# Fitting a nanobody to a PqqD family protein

How does one binder satisfy exposed backbone, greasy side chains and charged groups at the same time? That is the problem posed by this site on a PqqD family protein from a hydrothermal vent metagenome, where strands, loops and helices meet. Covering the nonpolar patches is favorable, but any polar group buried along the way needs a partner to replace its water.

Target sequence: MKDDTCMPMQKQGMISQLVDGEVLILNNQGAEVHQLNEVASLIWSYCDGAHSIDSIALLLLEKYAVSEMQAAKDTAQTVSQFKEKGLLESVDR

Starting nanobody (VHH): QVQLVESGGGLVQAGGSLRLSCTASGRTSGIRSMAWFRQAPGKEREFLATVLIRKDTTYYMDSVKGRFTISRDKGKNTVYLQMDSLKPEDTAVYYCTALVGTIVSQLYWGQGTQVTVSS

Here is the predicted structure of the unmutated complex.
Amino acid sequence: MKDDTCMPMQKQGMISQLVDGEVLILNNQGAEVHQLNEVASLIWSYCDGAHSIDSIALLLLEKYAVSEMQAAKDTAQTVSQFKEKGLLESVDR
Amino acid sequence: QVQLVESGGGLVQAGGSLRLSCTASGRTSGIRSMAWFRQAPGKEREFLATVLIRKDTTYYMDSVKGRFTISRDKGKNTVYLQMDSLKPEDTAVYYCTALVGTIVSQLYWGQGTQVTVSS
């Protein structure tokens, strides 16, 4: 329920570079770097402020042989880690 | 649980070369890539290059592309940074790092090695 209203959006000013199927995210002109696994990289590509977590989970089903429930859990977990690492735009008040 | 030890820093004249090395020890099985950063006096830390362990795929920032080469020993937890055509602005502390994790990596830092390029 809470995550259904969240439309995750990549924080501005970061550089995303795809390397061998995995995204590297460079923060603050390369002062920090994060490496995403392949599934997280795909989820990241949909973090444009226009897709809900549920919508992203449904898009994963086009690429991976998993249940809708597993896709939803994996997406929510992945987006939670993006939030914990400060990779998403802050829109909360 | 990952320890990183850099070596190979020192003083070199402009136009010269140095090779840095870094060995990871401890719980190394979760390392997904190893990377080099540097920090010049009064500047922010700067990512330079990384090598992804699985296929040895490399990525370089434009500032060092063509002058620096990252590599590693086959089957080893040792990464190298070959630095050629060094300039005084390359003077910095160089840090080895390891990216560890499953979904979003965690970054682990070495203690750094000083590189000084004289004109």

Every structure and binding outcome here is computed rather than measured. Each variant is made from the best design so far, the incumbent, and compared with it. Residues are numbered sequentially along each chain, not by an antibody scheme. Mutations are always in the binder, whose three binding loops are CDR1, CDR2 and CDR3.

## CDR3 and CDR2 across the site

Binder Val104 nestles among target His34, Leu36, Phe82 and Lys85, with a backbone hydrogen bond to Gln81. What does Val104Leu do?

Result: Computed binding goes down sharply. Leucine rests only against target Gln81, and binder Gln106 loses its hydrogen bond to target Lys85. The longer side chain probably does not fit the pocket and displaces the loop.

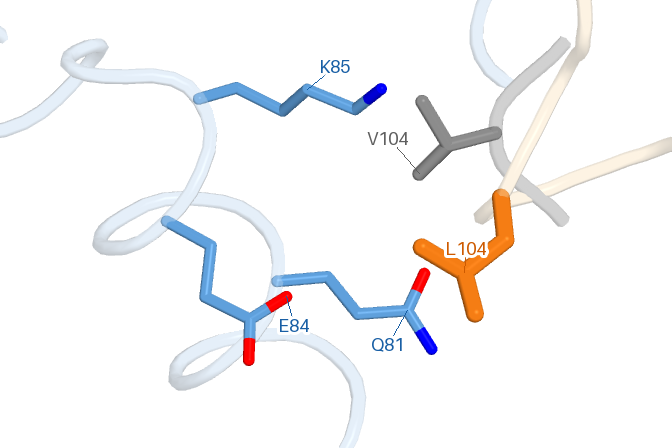
Val104Leu near target Gln81, Glu84 and Lys85, with the old binder laid onto the new pose: old side chain gray, new one orange, target residues blue. The close-ups each come from a single predicted structure, whose polar contacts are dashed; the description keeps to bonds found in a majority of the models.

Binder Lys55 forms a salt bridge with target Asp20. How does Lys55Arg compare?

Result: Computed binding stays about level, so lysine remains. Arginine makes the same bridge, suggesting that either positive group serves.

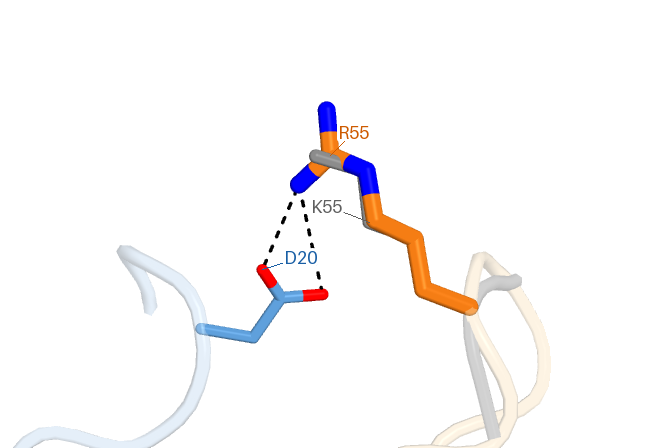
Lys55Arg beside target Asp20.

Binder Leu107 leans on target Val33. What happens with the shorter Leu107Val?

Result: There is little change in computed binding, and the incumbent stands. Valine only grazes target Val33, so that contact seems to contribute little.

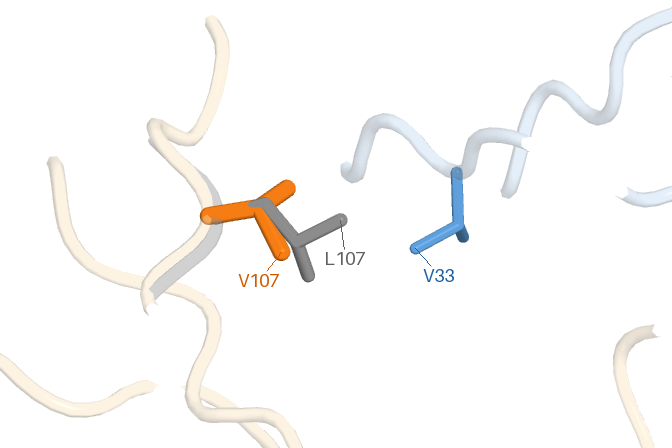
Leu107Val beside target Val33.

Binder Tyr59 lies across target Gln17, Val19 and Leu24. What is the effect of Tyr59Ser?

Result: Computed binding goes far down, and the nanobody can no longer be placed reliably. Serine keeps a hydroxyl but lacks the ring, which likely matters for covering this largely nonpolar strand surface.

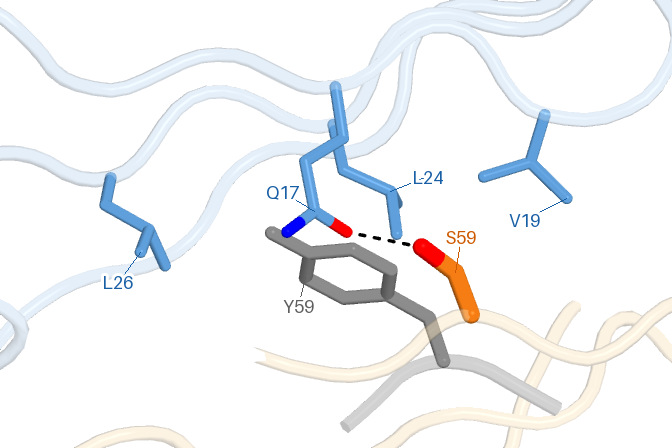
Tyr59Ser with target Gln17, Val19, Leu24 and Leu26.

Binder Ile103 touches Gln77, Thr78 and Gln81 on a target helix, while its backbone pairs with that of target Asn37. What does Ile103Phe bring?

Result: Computed binding goes up, and this variant becomes the incumbent. Phenylalanine keeps those contacts and also reaches target Asp74. Its broad ring plausibly covers more of the helix.

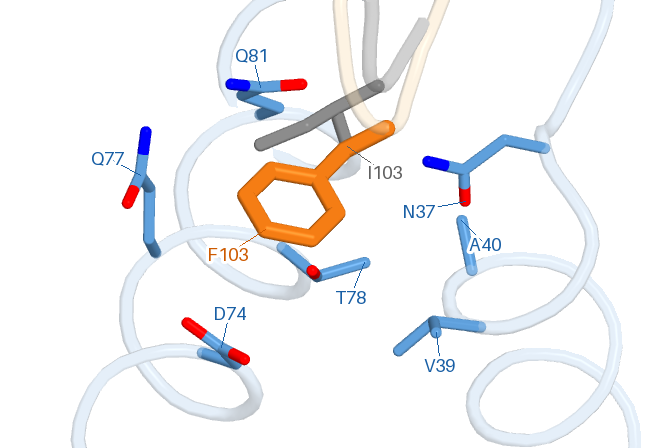
Ile103Phe with target Asn37, Asp74, Gln77, Thr78 and Gln81.

Binder Arg54 has no consistent partner on the target. Does Arg54Tyr make a difference?

Result: Computed binding holds steady, and arginine stays. Tyrosine finds no lasting contact either, which may be why the swap matters little.

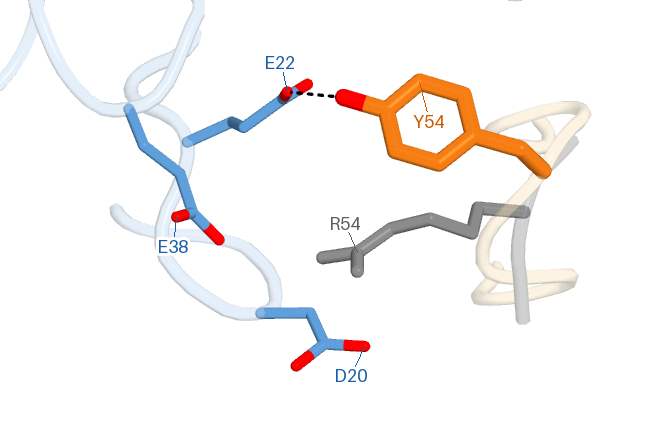
Arg54Tyr near target Asp20, Glu22 and Glu38.

## Around the target's Val33–Leu36 strand

Binder Ser33 hydrogen-bonds to target Gln35. What if Ser33Gly removes the side chain?

Result: Computed binding is essentially unchanged, and the mutation is not adopted. Glycine hardly meets target Gln35, but binder Leu52 now does. The serine's bond appears dispensable.

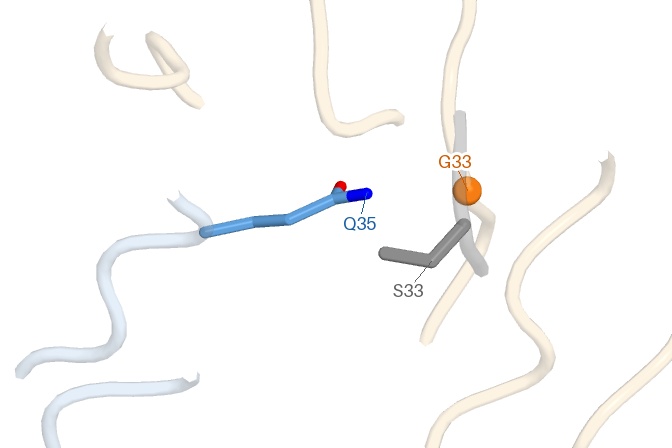
Ser33Gly beside target Gln35.

In the incumbent, binder Leu107 only brushes target Val33. How does the much larger Leu107Trp fare?

Result: Computed binding goes down steeply. Tryptophan lies against target Val33 and hydrogen-bonds to its backbone, but binder Phe103 loses touch with target Thr78. The bulk may buy local contact at the cost of how CDR3 sits.

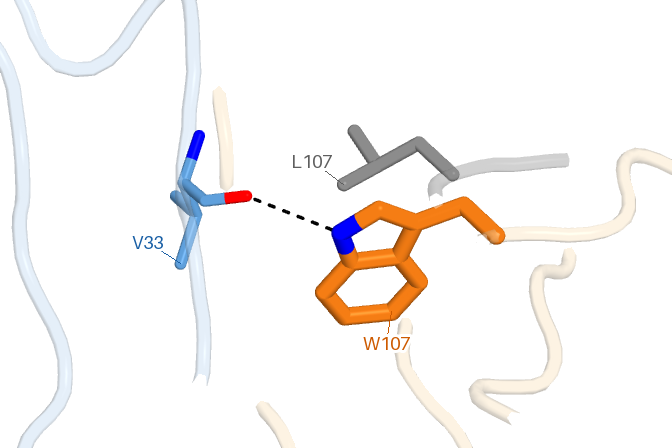
Leu107Trp beside target Val33.

Ser33Asn puts an amide in place of the hydroxyl that bonds to target Gln35. What follows?

Result: Computed binding goes down by a wide margin. Asparagine still bonds to target Gln35, yet the backbone bonds from binder Phe47 to target Gly30 and from binder Phe103 to target Asn37 vanish. A larger residue here probably wedges the proteins apart.

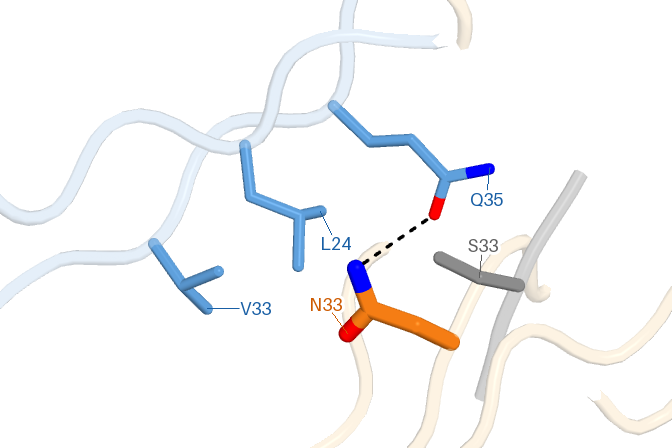
Ser33Asn with target Leu24, Val33 and Gln35.

Binder Arg32 lies along target Gln35 and hydrogen-bonds to its backbone. What does Arg32Tyr do?

Result: Down goes computed binding, a long way, and no dependable pose emerges. A rigid ring may fit poorly where a flexible chain lay, though there are no contacts to confirm it.

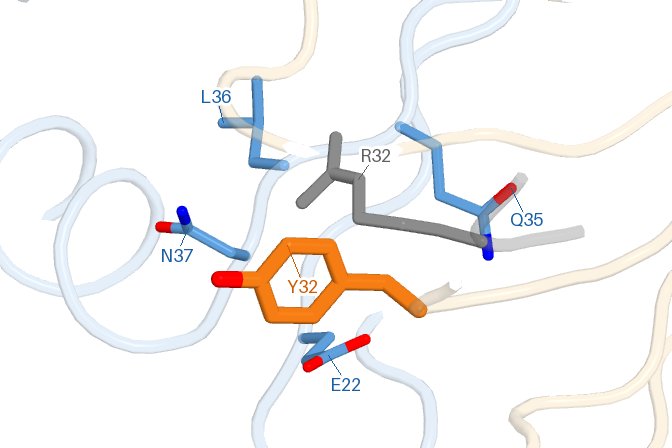
Arg32Tyr with target Glu22, Gln35, Leu36 and Asn37.

Binder Arg32 meets target Gln35, binder Leu52 touches target Val19, and binder Phe103 covers the helix. What about Arg32Glu/Leu52Tyr/Phe103Trp?

Result: Computed binding goes down heavily, with no trustworthy model of the complex. Glutamate near target Glu22 could be repelled, but no single mutation can be blamed.

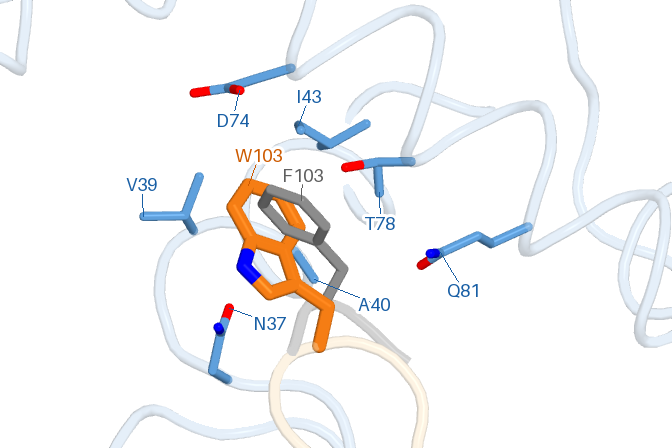
Phe103Trp with target Asn37, Val39, Asp74, Thr78 and Gln81.

Arg32Ala trims the chain that lies along target Gln35 to a methyl group. How does the interface respond?

Result: Computed binding goes down. Alanine scarcely reaches target Gln35, suggesting that this position needs some length to engage the strand.

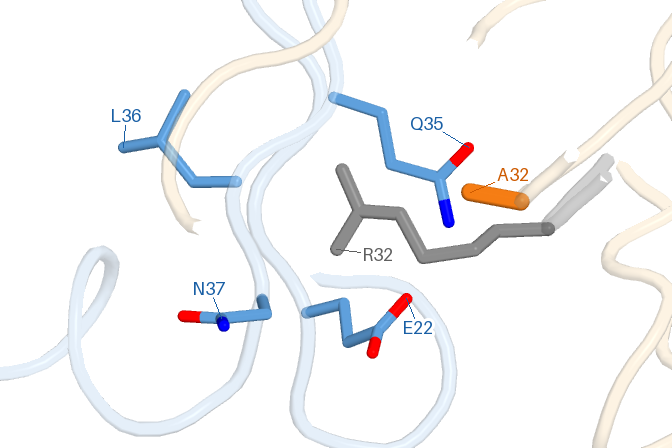
Arg32Ala with target Glu22, Gln35, Leu36 and Asn37.

Binder Leu52 contacts target Val19. What does an aromatic ring, Leu52Phe, change?

Result: Computed binding barely moves, so leucine is kept. Phenylalanine spreads over target Val19, Glu22, Leu24 and Gln35. The contacts do not explain why the wider coverage earns nothing.

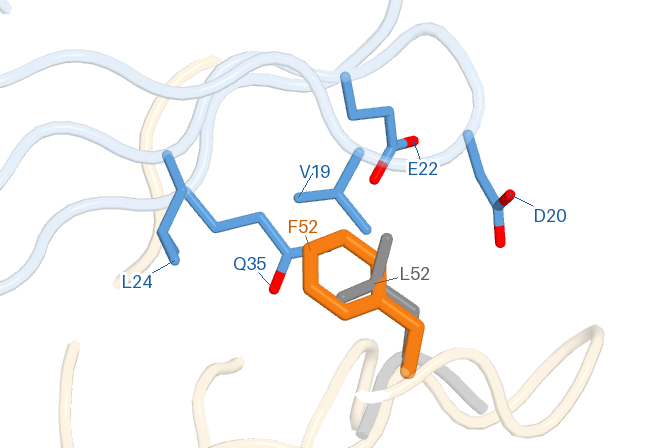
Leu52Phe with target Val19, Glu22, Leu24 and Gln35.

Binder Val104 now sits against target Leu36, Gln81 and Phe82. What happens when Val104Ala shrinks it?

Result: Computed binding goes down sharply. Alanine touches only target Gln81, and the backbone bond to it is gone. With leucine apparently too long and alanine too short, the pocket seems closely matched to valine.

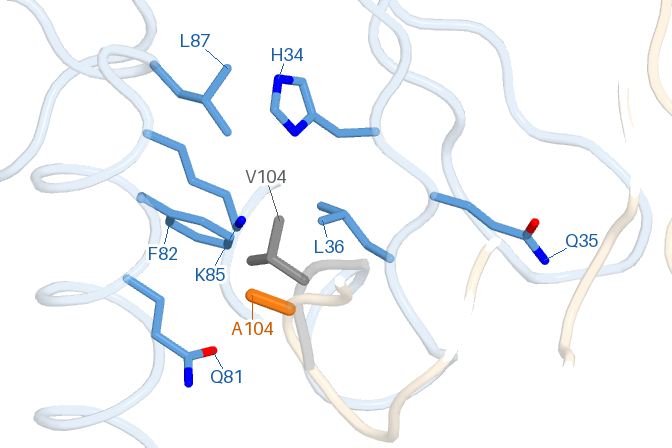
Val104Ala with target His34, Leu36, Gln81, Phe82 and Lys85.

Binder Leu107 makes only glancing contact with target Val33. What comes of the small, polar Leu107Thr?

Result: Computed binding goes up, and Thr107 joins Phe103 in the incumbent. Threonine also just skims target Val33. Elsewhere, binder Arg32 trades target Gln35 for a salt bridge with Glu22, and binder Arg54 bonds to the backbone of target Asp20. Since similarly sized valine made no difference in the starting design, the hydroxyl may suit a partly exposed spot, but the local contacts do not settle the reason.

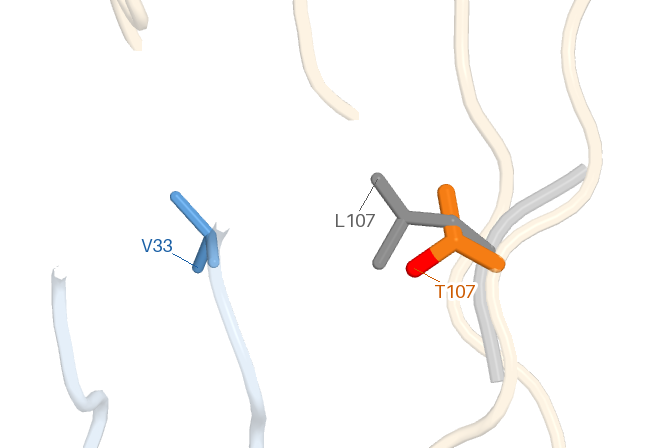
Leu107Thr beside target Val33.

## The target's acidic patch and its neighbors

Binder Leu52 touches target Val19, binder Arg54 now pairs with target Asp20 and Glu38, and binder Lys55 also bridges to Asp20. How does Leu52Arg/Arg54Pro/Lys55Arg perform?

Result: Computed binding goes down. Arg52 gains a salt bridge to target Glu22 and Arg55 keeps the one to target Asp20, but Pro54 has no stable partner. Lost charge pairs, a stiffened loop or crowding by Arg52 could each be responsible.

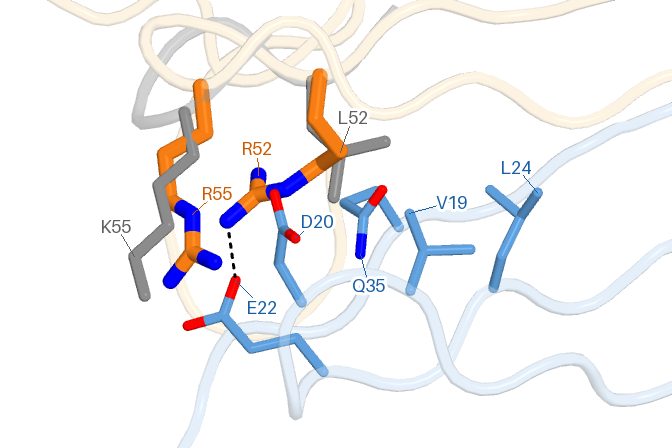
Leu52Arg/Lys55Arg with target Val19, Asp20, Glu22 and Gln35.

Binder Arg32 bridges to target Glu22, binder Thr57 rests on target Val19 and Asp20, and binder Phe103 lies against target Val39, Asp74, Gln77 and Thr78. What does Arg32His/Thr57Lys/Phe103Gln do?

Result: This variant sends computed binding far down. His32 hydrogen-bonds to target Glu22, Lys57 loses target Val19, and Gln103 bonds to target Gln81 but gives up the ring's packing. Uncovering the helix is a plausible cost, though this variant does not isolate it.

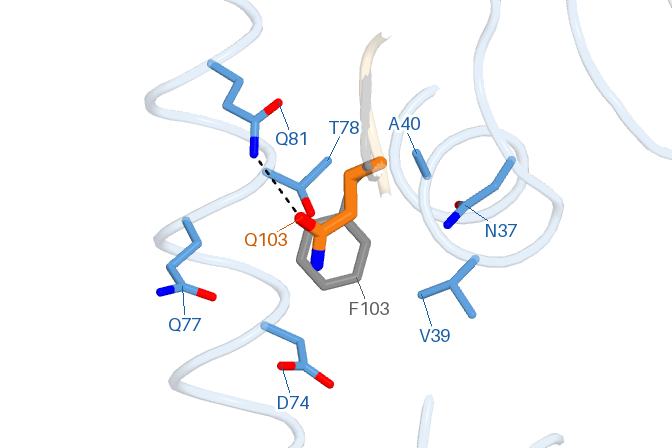
Phe103Gln with target Asn37, Val39, Asp74, Gln77, Thr78 and Gln81.

## Where CDR1 and CDR3 meet target Gln35

Binder Arg32 contacts target Glu22 and Asn37, while binder Ser33 and Gln106 hydrogen-bond to target Gln35 and Lys85, respectively. What is the effect of Arg32Met/Ser33Gly/Gln106Thr?

Result: Computed binding goes up, and all three mutations enter the incumbent. Met32 lies along target Gln35, Leu36 and Asn37, the backbones of Met32 and Gly33 both bond to target Gln35, and Thr106 keeps the bond to target Lys85. A flexible, uncharged chain next to glycine may let CDR1 settle closer to the strand. Ser33Gly alone was neutral in an earlier incumbent, and the gain can be assigned only to the set.

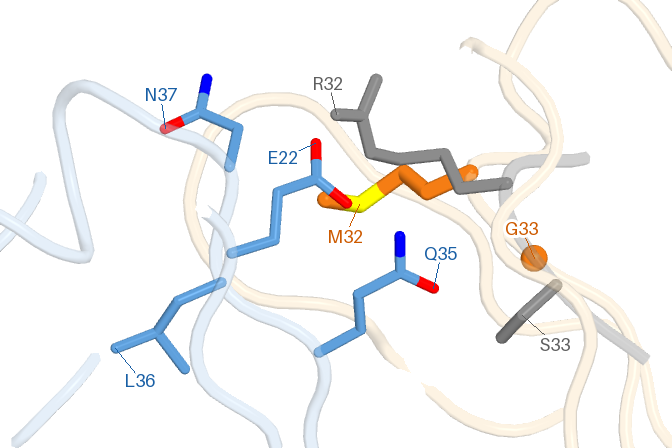
Arg32Met/Ser33Gly with target Glu22, Gln35, Leu36 and Asn37.

Binder Ser105 pairs backbone to backbone with target Gln35, and its hydroxyl also bonds to that backbone. How does Ser105Gln fare?

Result: Computed binding goes down greatly. The backbone pairing survives, but the side-chain bond is lost, binder Met32 stops packing against target Gln35 and Leu36, and binder Gly33 loses its bond. Glutamine probably crowds CDR1 away from the strand.

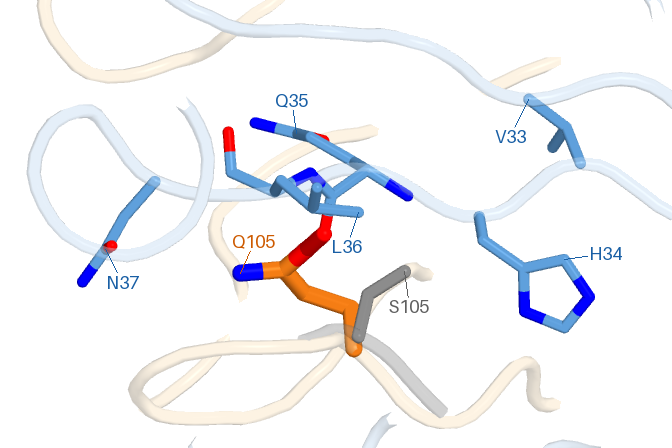
Ser105Gln with target Val33, His34, Gln35, Leu36 and Asn37.

## What this target wants from a binder

The best design carries Arg32Met/Ser33Gly/Ile103Phe/Gln106Thr/Leu107Thr. Its computed binding is far above that of the starting nanobody, and its interface is predicted with confidence.

Final sequence: QVQLVESGGGLVQAGGSLRLSCTASGRTSGIMGMAWFRQAPGKEREFLATVLIRKDTTYYMDSVKGRFTISRDKGKNTVYLQMDSLKPEDTAVYYCTALVGTFVSTTYWGQGTQVTVSS

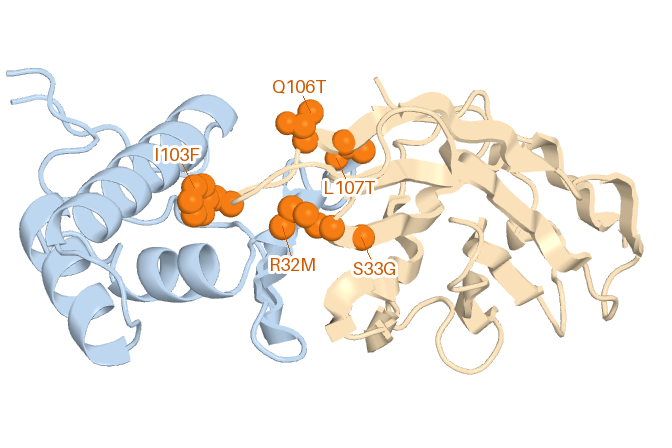
The whole final complex, with the target pale blue, the binder pale orange and side chains that differ from the start as orange spheres.

The predictions favor a CDR3 that pairs with the backbone of target Gln35 and Asn37 while fitting against the neighboring helix. That means phenylalanine at binder position 103 to cover the helix, valine at 104 beside target Phe82, and a small serine at 105 to bond to the strand. At 107, they prefer compact, polar threonine.

In CDR1, they favor a long, flexible side chain at 32 and a tiny residue at 33, with methionine and glycine doing best in the company of Thr106. In CDR2, they favor keeping Tyr59 over target Val19 and Leu24. Binder positions 52, 54 and 55 each tolerate the single swap tried, with lysine or arginine at 55 meeting target Asp20.

The changes to avoid, by these predictions, are resizing Val104, stripping the ring from Tyr59, putting alanine or tyrosine at 32, and adding bulk at 33, 105 or 107. A new local contact is worth little in the models if it unseats the loops along the target's strand and helix.